# Mutating a minibinder against a Herbidospora CATRA-associated protein

The target is the CATRA-Associated Small Protein domain-containing protein from Herbidospora, possibly a single domain of it.

Target sequence: MTAHDDLLDLAADIAQWRVPPEQWERIGGLLEQAAASLDEPAALRLVLEELENAGQGRITKIGTPPIVPPPPPVRERLNQLVHALSGPKK

Starting binder: SKDKLSKEELEEALEELREKISRLFGYMGTLSEKSYIYSELLEESGEPDEETLERLEYISSQITITSKNIERTARRYLSTREEIRRNQ

Here is the predicted structure of the unmutated complex.
Amino acid sequence: MTAHDDLLDLAADIAQWRVPPEQWERIGGLLEQAAASLDEPAALRLVLEELENAGQGRITKIGTPPIVPPPPPVRERLNQLVHALSGPKK
Amino acid sequence: SKDKLSKEELEEALEELREKISRLFGYMGTLSEKSYIYSELLEESGEPDEETLERLEYISSQITITSKNIERTARRYLSTREEIRRNQ
């Protein structure tokens, strides 16, 4: 199981996430880092870890903002990343 | 070739995955406790207000995300353990 396979699986899950808007800003930045790290497996594994953490919220705060699906810029980045990770293989 | 990990590196990765699984189950426990609080609020309310519904959506989303992270991490744990076995 490669870091690419794990990230592809995670990216598919992220497309279905509903989290507060501020979390999407962090996730968007991590998706940029993932795209920049596709040829460096160790760096990509670190971004994978950060992406998984970015989906987890804080439930000790008073009030929870409404959760939303990925905003358009994040959705586009997810599509591009999935495309890059799903490249044809014999 | 360049991506092959030594046995020591694989054993370190296995320990980190075990620790992550422990943290994820700890978070799931917190989510479960909050879910119980919601069940009490729903029983006391004839019609839940918007804040209660938003908290319910949040907790449900977090349970879903966390459950998938546990599954993914467990798959990586088993895969890493098998790699160690093949390298013995």

All structures and binding effects described here are computed predictions rather than measurements.

## Helix 2 and the target's loops

What happens when the starting binder receives p.Arg55Tyr, p.Lys68Leu, p.Arg75Tyr and p.Arg76Leu, all in helix 2?

Result: The modelled interface deteriorates sharply. Tyr55 rests against target Thr64, and Leu68 still meets target Asp13. Tyr75 trades a salt bridge with target Asp9 for contact with Met1, Leu76 makes no lasting contact, and binder Arg72 also loses Asp9. Removing so much positive charge near an acidic surface is a plausible cause.

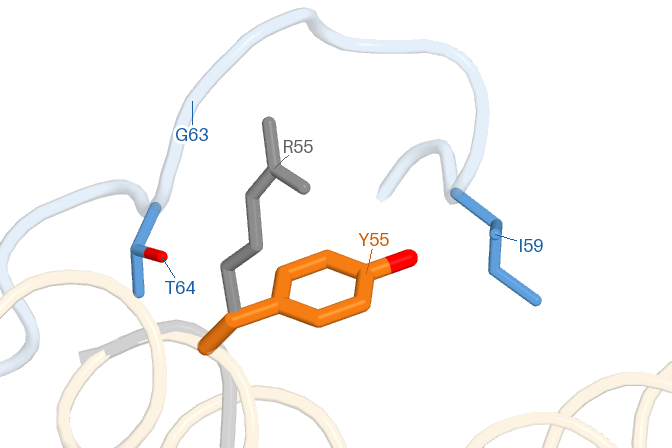
Binder p.Arg55Tyr near target Ile59, Gly63 and Thr64, with the old side chain gray, the new one orange and target residues blue. Throughout, dashed lines are the polar contacts of just the one model drawn; only those that persist from model to model count as bonds in the text.

How does the starting binder respond to p.Leu17Tyr in helix 1 and p.Glu57Asp in helix 2?

Result: Predicted binding is improved, and this mutant becomes the best design so far. Glu57 lay against target Ile67, whereas the shorter Asp57 forms a salt bridge with target Arg18. That pairing may help, although Tyr17 could contribute without engaging the target.

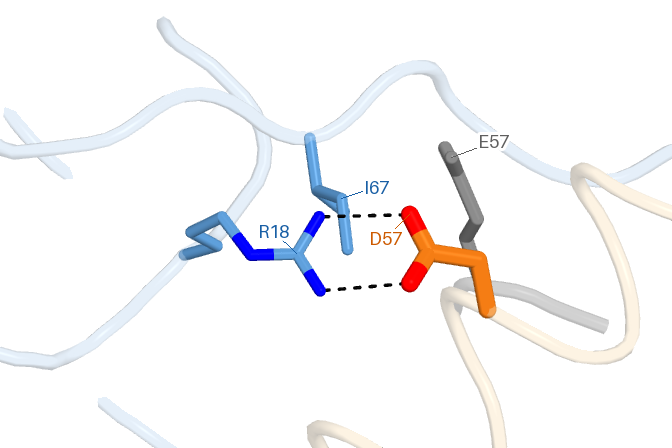
Binder p.Glu57Asp with target Arg18 and Ile67.

What do p.Arg55Glu and p.Ile65Leu do to this new design?

Result: The mutant is predicted to bind worse and is set aside. Glu55 hydrogen-bonds to target Thr64, and Leu65 keeps isoleucine's contacts with target Trp17 and Gly55. However, binder Asn69 loses its hydrogen bond to the target's Glu52 backbone. Leucine's different branching may disturb the fit, or the added negative charge may be unwelcome.

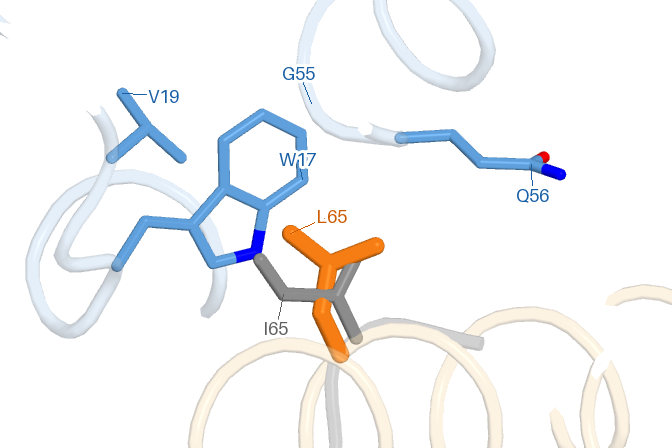
Binder p.Ile65Leu with target Trp17, Val19, Gly55 and Gln56.

## The acidic surface around target Glu52

What is the effect of p.Glu16His and p.Lys20Arg, a turn apart on helix 1?

Result: The modelled interface improves, and both mutations are kept. Unlike the glutamate, His16 touches and hydrogen-bonds to target Glu49. Lys20 paired with target Glu52, while Arg20 bridges Glu49 and Glu52 and hydrogen-bonds to Asn53. Binder Asn69 also gains a bond to target Gln56. Arginine's broad guanidinium group and the removal of an acid both plausibly suit this negative patch.

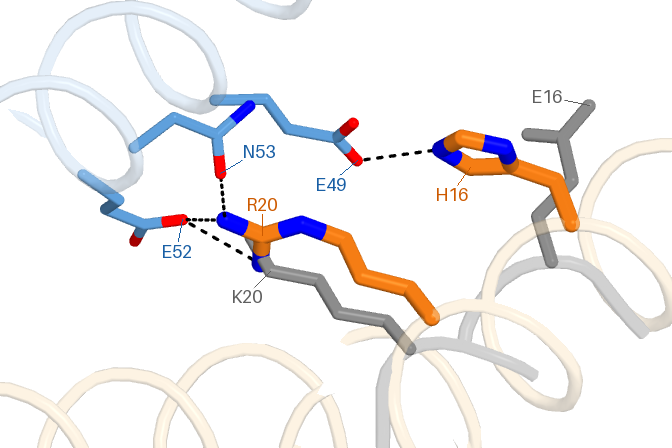
Binder p.Lys20Arg and p.Glu16His with target Glu49, Glu52 and Asn53.

How does the best design so far fare with p.His16Gln, p.Thr30Ser, p.Arg75Thr and p.Arg76Met?

Result: By the model, it is far less likely to bind. Gln16 lets go of target Glu49, Met76 cannot keep arginine's salt bridges to target Asp6 and Glu52, and binder Arg72 loses Glu52 too. Ser30 still touches target Ile59, and position 75 is unengaged before and after. The lost polar contacts probably outweigh relief of the repulsion between binder Arg76 and target Arg45.

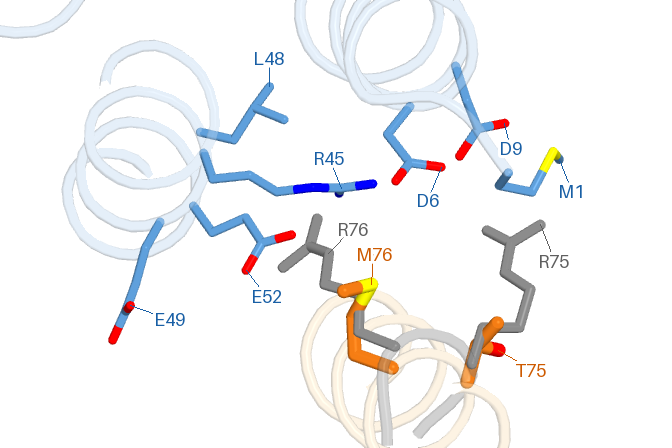
Binder p.Arg76Met and p.Arg75Thr near target Asp6, Asp9, Arg45 and Glu52.

What follows from p.Asn69Lys and p.Arg75Met in helix 2?

Result: The pair is predicted to impair binding greatly. Asn69 sat against target Glu52 and hydrogen-bonded to its backbone and to Gln56, but Lys69 retains only the Gln56 bond. Position 75 has no persistent partner either way, so the likelier explanation is that a long lysine fits poorly where a compact amide reached the backbone.

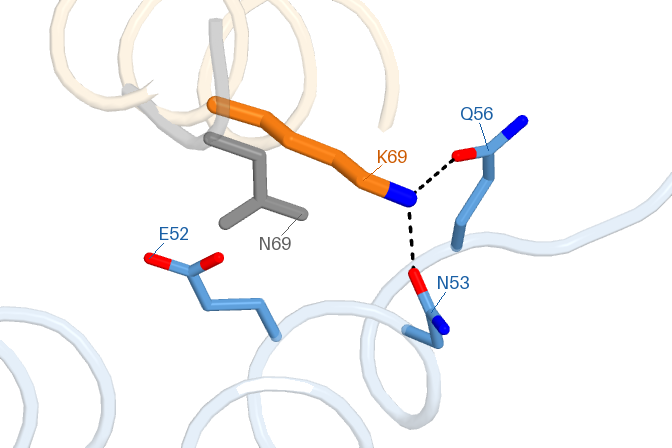
Binder p.Asn69Lys with target Glu52, Asn53 and Gln56.

## Loop contacts and the polar centre

What comes of p.Lys2Leu, near the binder's N terminus, together with the reversion p.Asp57Glu?

Result: Predicted binding is essentially unchanged, and neither is adopted. Position 2 stays off the target. Glu57 now keeps the salt bridge to target Arg18 and also touches Ile67, suggesting that either acid can serve in this background.

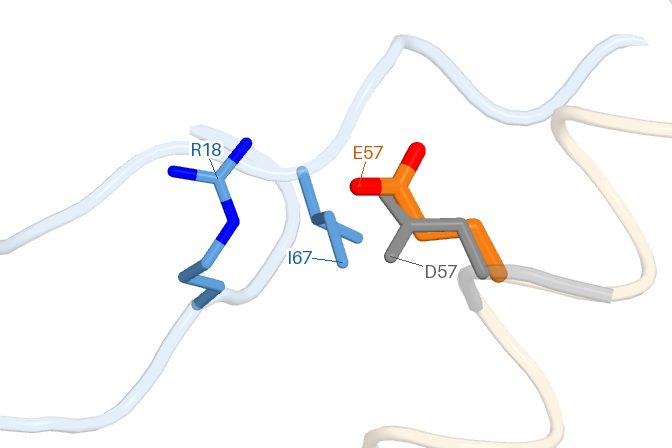
Binder p.Asp57Glu with target Arg18 and Ile67.

How does the design respond to p.Arg55Ser and p.Arg75Gln?

Result: The mutant is predicted to bind about as well, so the best design so far stands. Arg55 touched and hydrogen-bonded to target Thr64, which Ser55 only grazes, and Gln75 remains unengaged. Binder Arg72 loses target Glu52, while Asp57 gains target Ile67. Neither replaced arginine appears essential here.

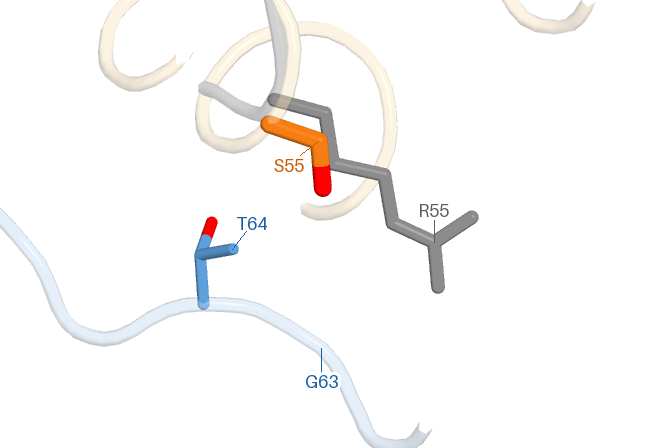
Binder p.Arg55Ser with target Gly63 and Thr64.

What about p.Arg20Tyr combined with p.Arg55Gln?

Result: Predicted binding is reduced. Tyr20 lies against target Glu49 and hydrogen-bonds to Glu52 and Asn53, but a neutral ring cannot form arginine's salt bridges. Gln55 still touches target Thr64. Since serine was tolerated at 55, the lost charge at 20 is the stronger suspect.

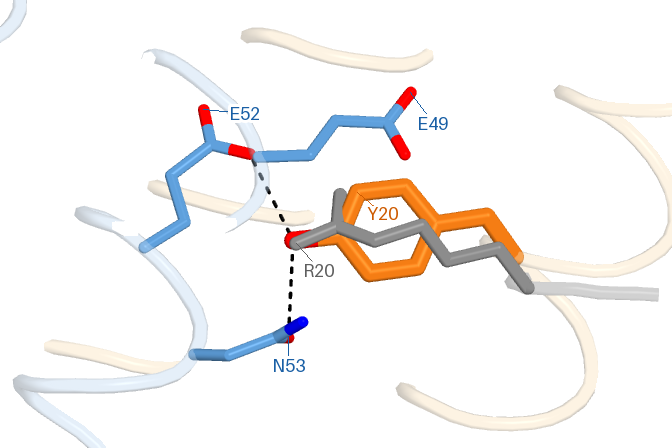
Binder p.Arg20Tyr with target Glu49, Glu52 and Asn53.

What happens with p.Leu24Phe in helix 1 and p.Asn69Arg in helix 2?

Result: The design becomes much less likely to bind, by the model. Phe24 loses leucine's faint contact with target Gln56. Arg69 preserves asparagine's contacts and adds a bond to target Asn53, yet binder Arg20 loses Asn53 and His16 loosens from target Glu49. As with lysine, a long cation at 69 may crowd its neighbours, though Phe24 could share the blame.

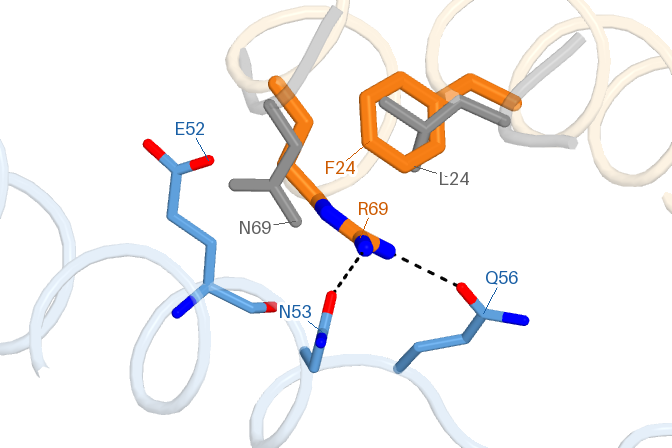
Binder p.Asn69Arg and p.Leu24Phe with target Glu52, Asn53 and Gln56.

## Around target Ile59

How do p.Phe25Glu, p.Tyr27Arg, p.Glu54Ala and p.Glu71Arg affect the design?

Result: Together they are predicted to improve binding, and all are carried forward. Like tyrosine, Arg27 lies along target Gln56 and Ile59 and hydrogen-bonds to the Gly57 backbone. Positions 25 and 71 stay unengaged, and 54 only brushes target Thr64. Binder Tyr58 gains side-by-side contact with target Arg58, and binder Arg72 reaches target Asp6. A more positive binder may suit this acidic target, but no single mutation can be credited.

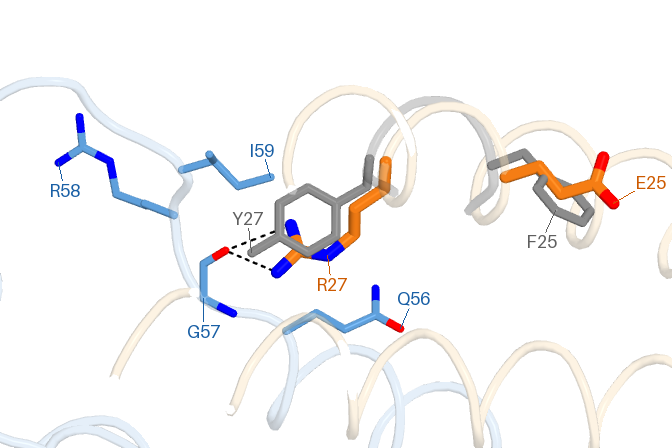
Binder p.Tyr27Arg and p.Phe25Glu with target Gln56, Gly57, Arg58 and Ile59.

What do p.Ser35Arg in helix 1 and p.Asn87Lys at the end of helix 2 do?

Result: Predicted binding stays about the same, and they are not retained. Neither position engages the target, although binder Arg55 gains a hydrogen bond to the target's Lys61 backbone. Extra positive charge at these outlying sites seems to offer little.

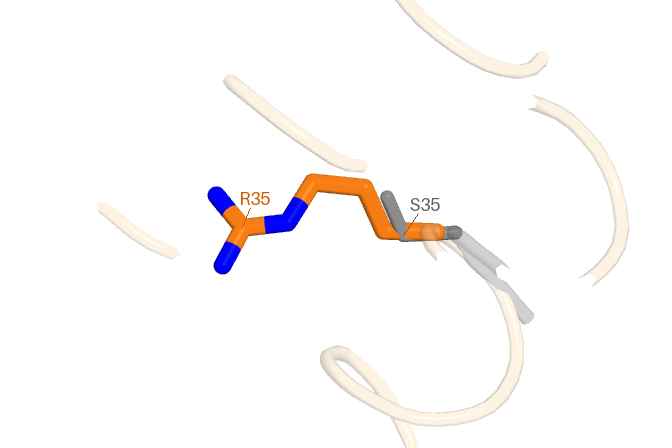
Binder p.Ser35Arg, with no target residue close enough to be drawn.

What is the effect of p.Leu5Met, in the binder's opening loop, with p.Lys34Leu in helix 1?

Result: The modelled interface deteriorates greatly. Position 5 remains off the target, and Leu34 touches target Ile59 as lysine did. Yet contacts shift along helix 1: binder His16 loses target Glu49, binder Arg23 takes it up, and binder Arg20 approaches the like-charged target Arg45. The local contacts do not explain this rearrangement.

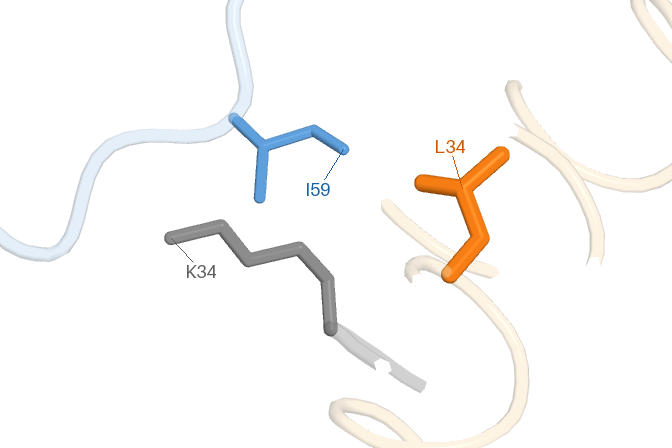
Binder p.Lys34Leu with target Ile59, the old binder laid onto the new pose.

How does the design fare with p.Leu31Phe and p.Ile65Val?

Result: It is predicted to bind worse. Phe31 still meets target Ile59, and Val65 still meets target Trp17 and Gly55. However, binder Tyr58 loses target Pro20 and its packing against Arg58, and binder Ser61 loses its bond to the target's Arg18 backbone. Changing hydrophobic size at either site may shift how helix 2 sits.

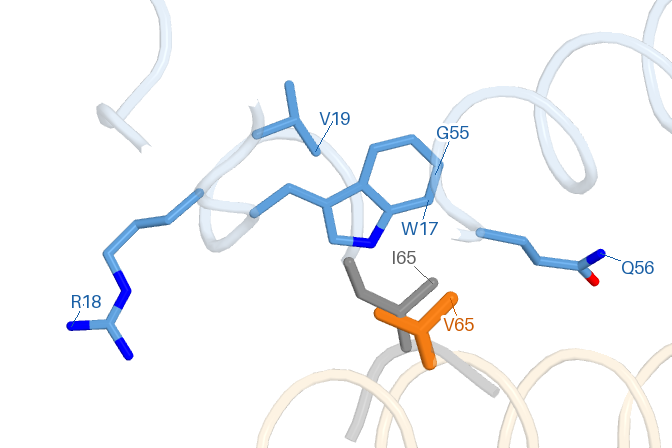
Binder p.Ile65Val with target Trp17, Arg18, Val19, Gly55 and Gln56.

## Target Asp13 and the Gly55 to Gly57 backbone

What follows from p.Lys34Gln, p.Ile59Met, p.Gln62Ser and p.Arg72Asn?

Result: Predicted binding is reduced. Asn72 gives up arginine's salt bridges to target Asp9, Asp13 and Glu52. Ser62 bonds to the target's Gln56 backbone in place of Gly55 and Gly57, while Gln34 and Met59 both draw away from target Ile59. The shorter side chains at 62 and 72 probably lack the reach, and at 72 the charge, that these sites favor.

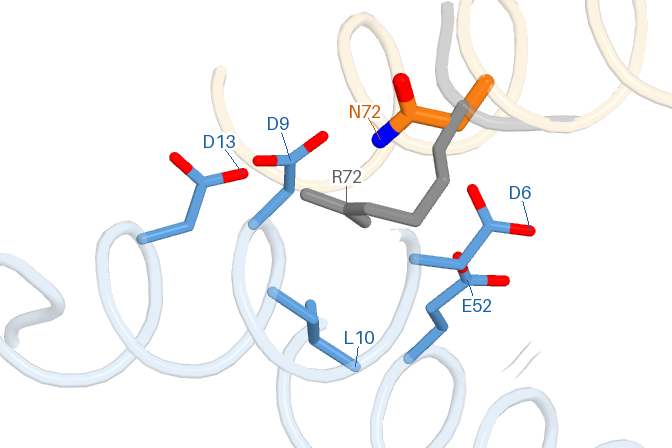
Binder p.Arg72Asn with target Asp6, Asp9, Leu10, Asp13 and Glu52.

What happens when p.Leu5Met is paired with p.Lys68Gly?

Result: Predicted binding is about unchanged, and the best design so far stays. Gly68 loses lysine's salt bridge to target Asp13, but binder Arg71 now pairs with Asp9 and Asp13, apparently compensating. Met5 again makes no contact, and its tolerance here points to p.Lys34Leu as the likelier cause of the earlier large decline.

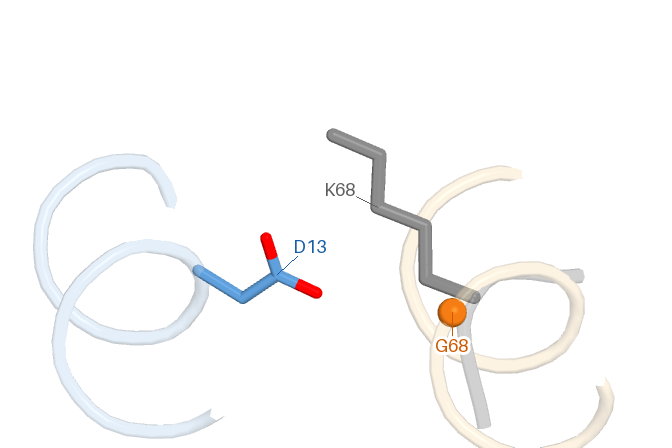
Binder p.Lys68Gly with target Asp13.

How does the design respond to p.Arg27Glu and p.Gln62Pro?

Result: These mutations are predicted to impair binding severely. Glu27 hydrogen-bonds to target Gln56 but loses Ile59 and the Gly57 backbone. Pro62 cannot donate glutamine's hydrogen bonds to target Gly55 and Gly57, and may distort helix 2. Both changes loosen the hold on the same loop, so their effects cannot be separated.

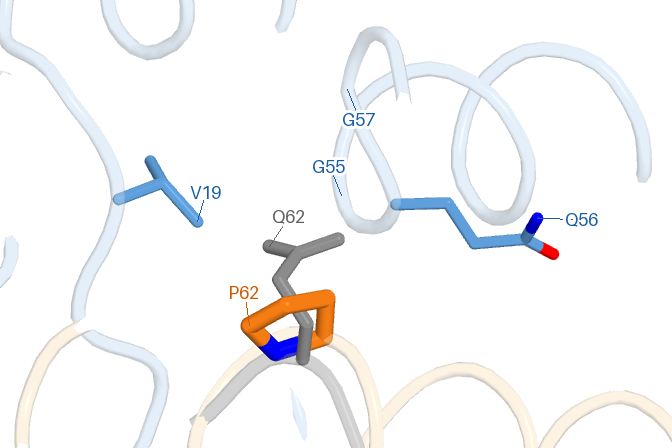
Binder p.Gln62Pro with target Val19, Gly55, Gln56 and Gly57.

## What this target wants

The best design overall carries p.Glu16His, p.Leu17Tyr, p.Lys20Arg, p.Phe25Glu, p.Tyr27Arg, p.Glu54Ala, p.Glu57Asp and p.Glu71Arg. It is predicted to bind far better than the starting binder, with a confidently modelled interface.

Final binder: SKDKLSKEELEEALEHYRERISRLEGRMGTLSEKSYIYSELLEESGEPDEETLARLDYISSQITITSKNIRRTARRYLSTREEIRRNQ

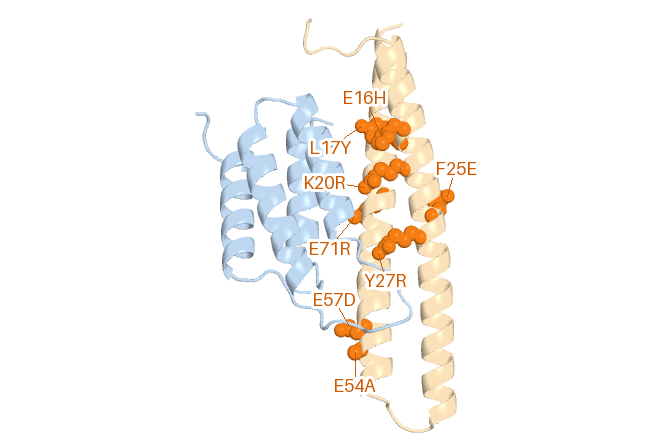
The final complex, with the target pale blue, the binder pale orange and side chains that differ from the start as orange spheres.

The predictions favor positive charge aimed at the target's acids: binder Arg20, supported by His16, at Glu49 and Glu52, and binder Arg72 and Arg76 across Asp6, Asp9, Asp13 and Glu52. Binder Lys68 seems dispensable when Arg71 can substitute, and either acid at 57 can pair with target Arg18.

They also favor hydrogen-bond donors that reach the target's backbone, namely binder Arg27, Ser61, Gln62 and the compact Asn69. For packing, they favor binder Ile65 against target Trp17, binder Tyr58 among the loops, and binder Thr30, Leu31 and Lys34 around target Ile59.

Most mutations were tested in combination, so individual warnings are inferences. The predictions argue against neutralizing positions 20, 72 or 76, placing a long cation at 69, reshaping Ile65, and introducing leucine at 34, glutamate at 27 or proline at 62.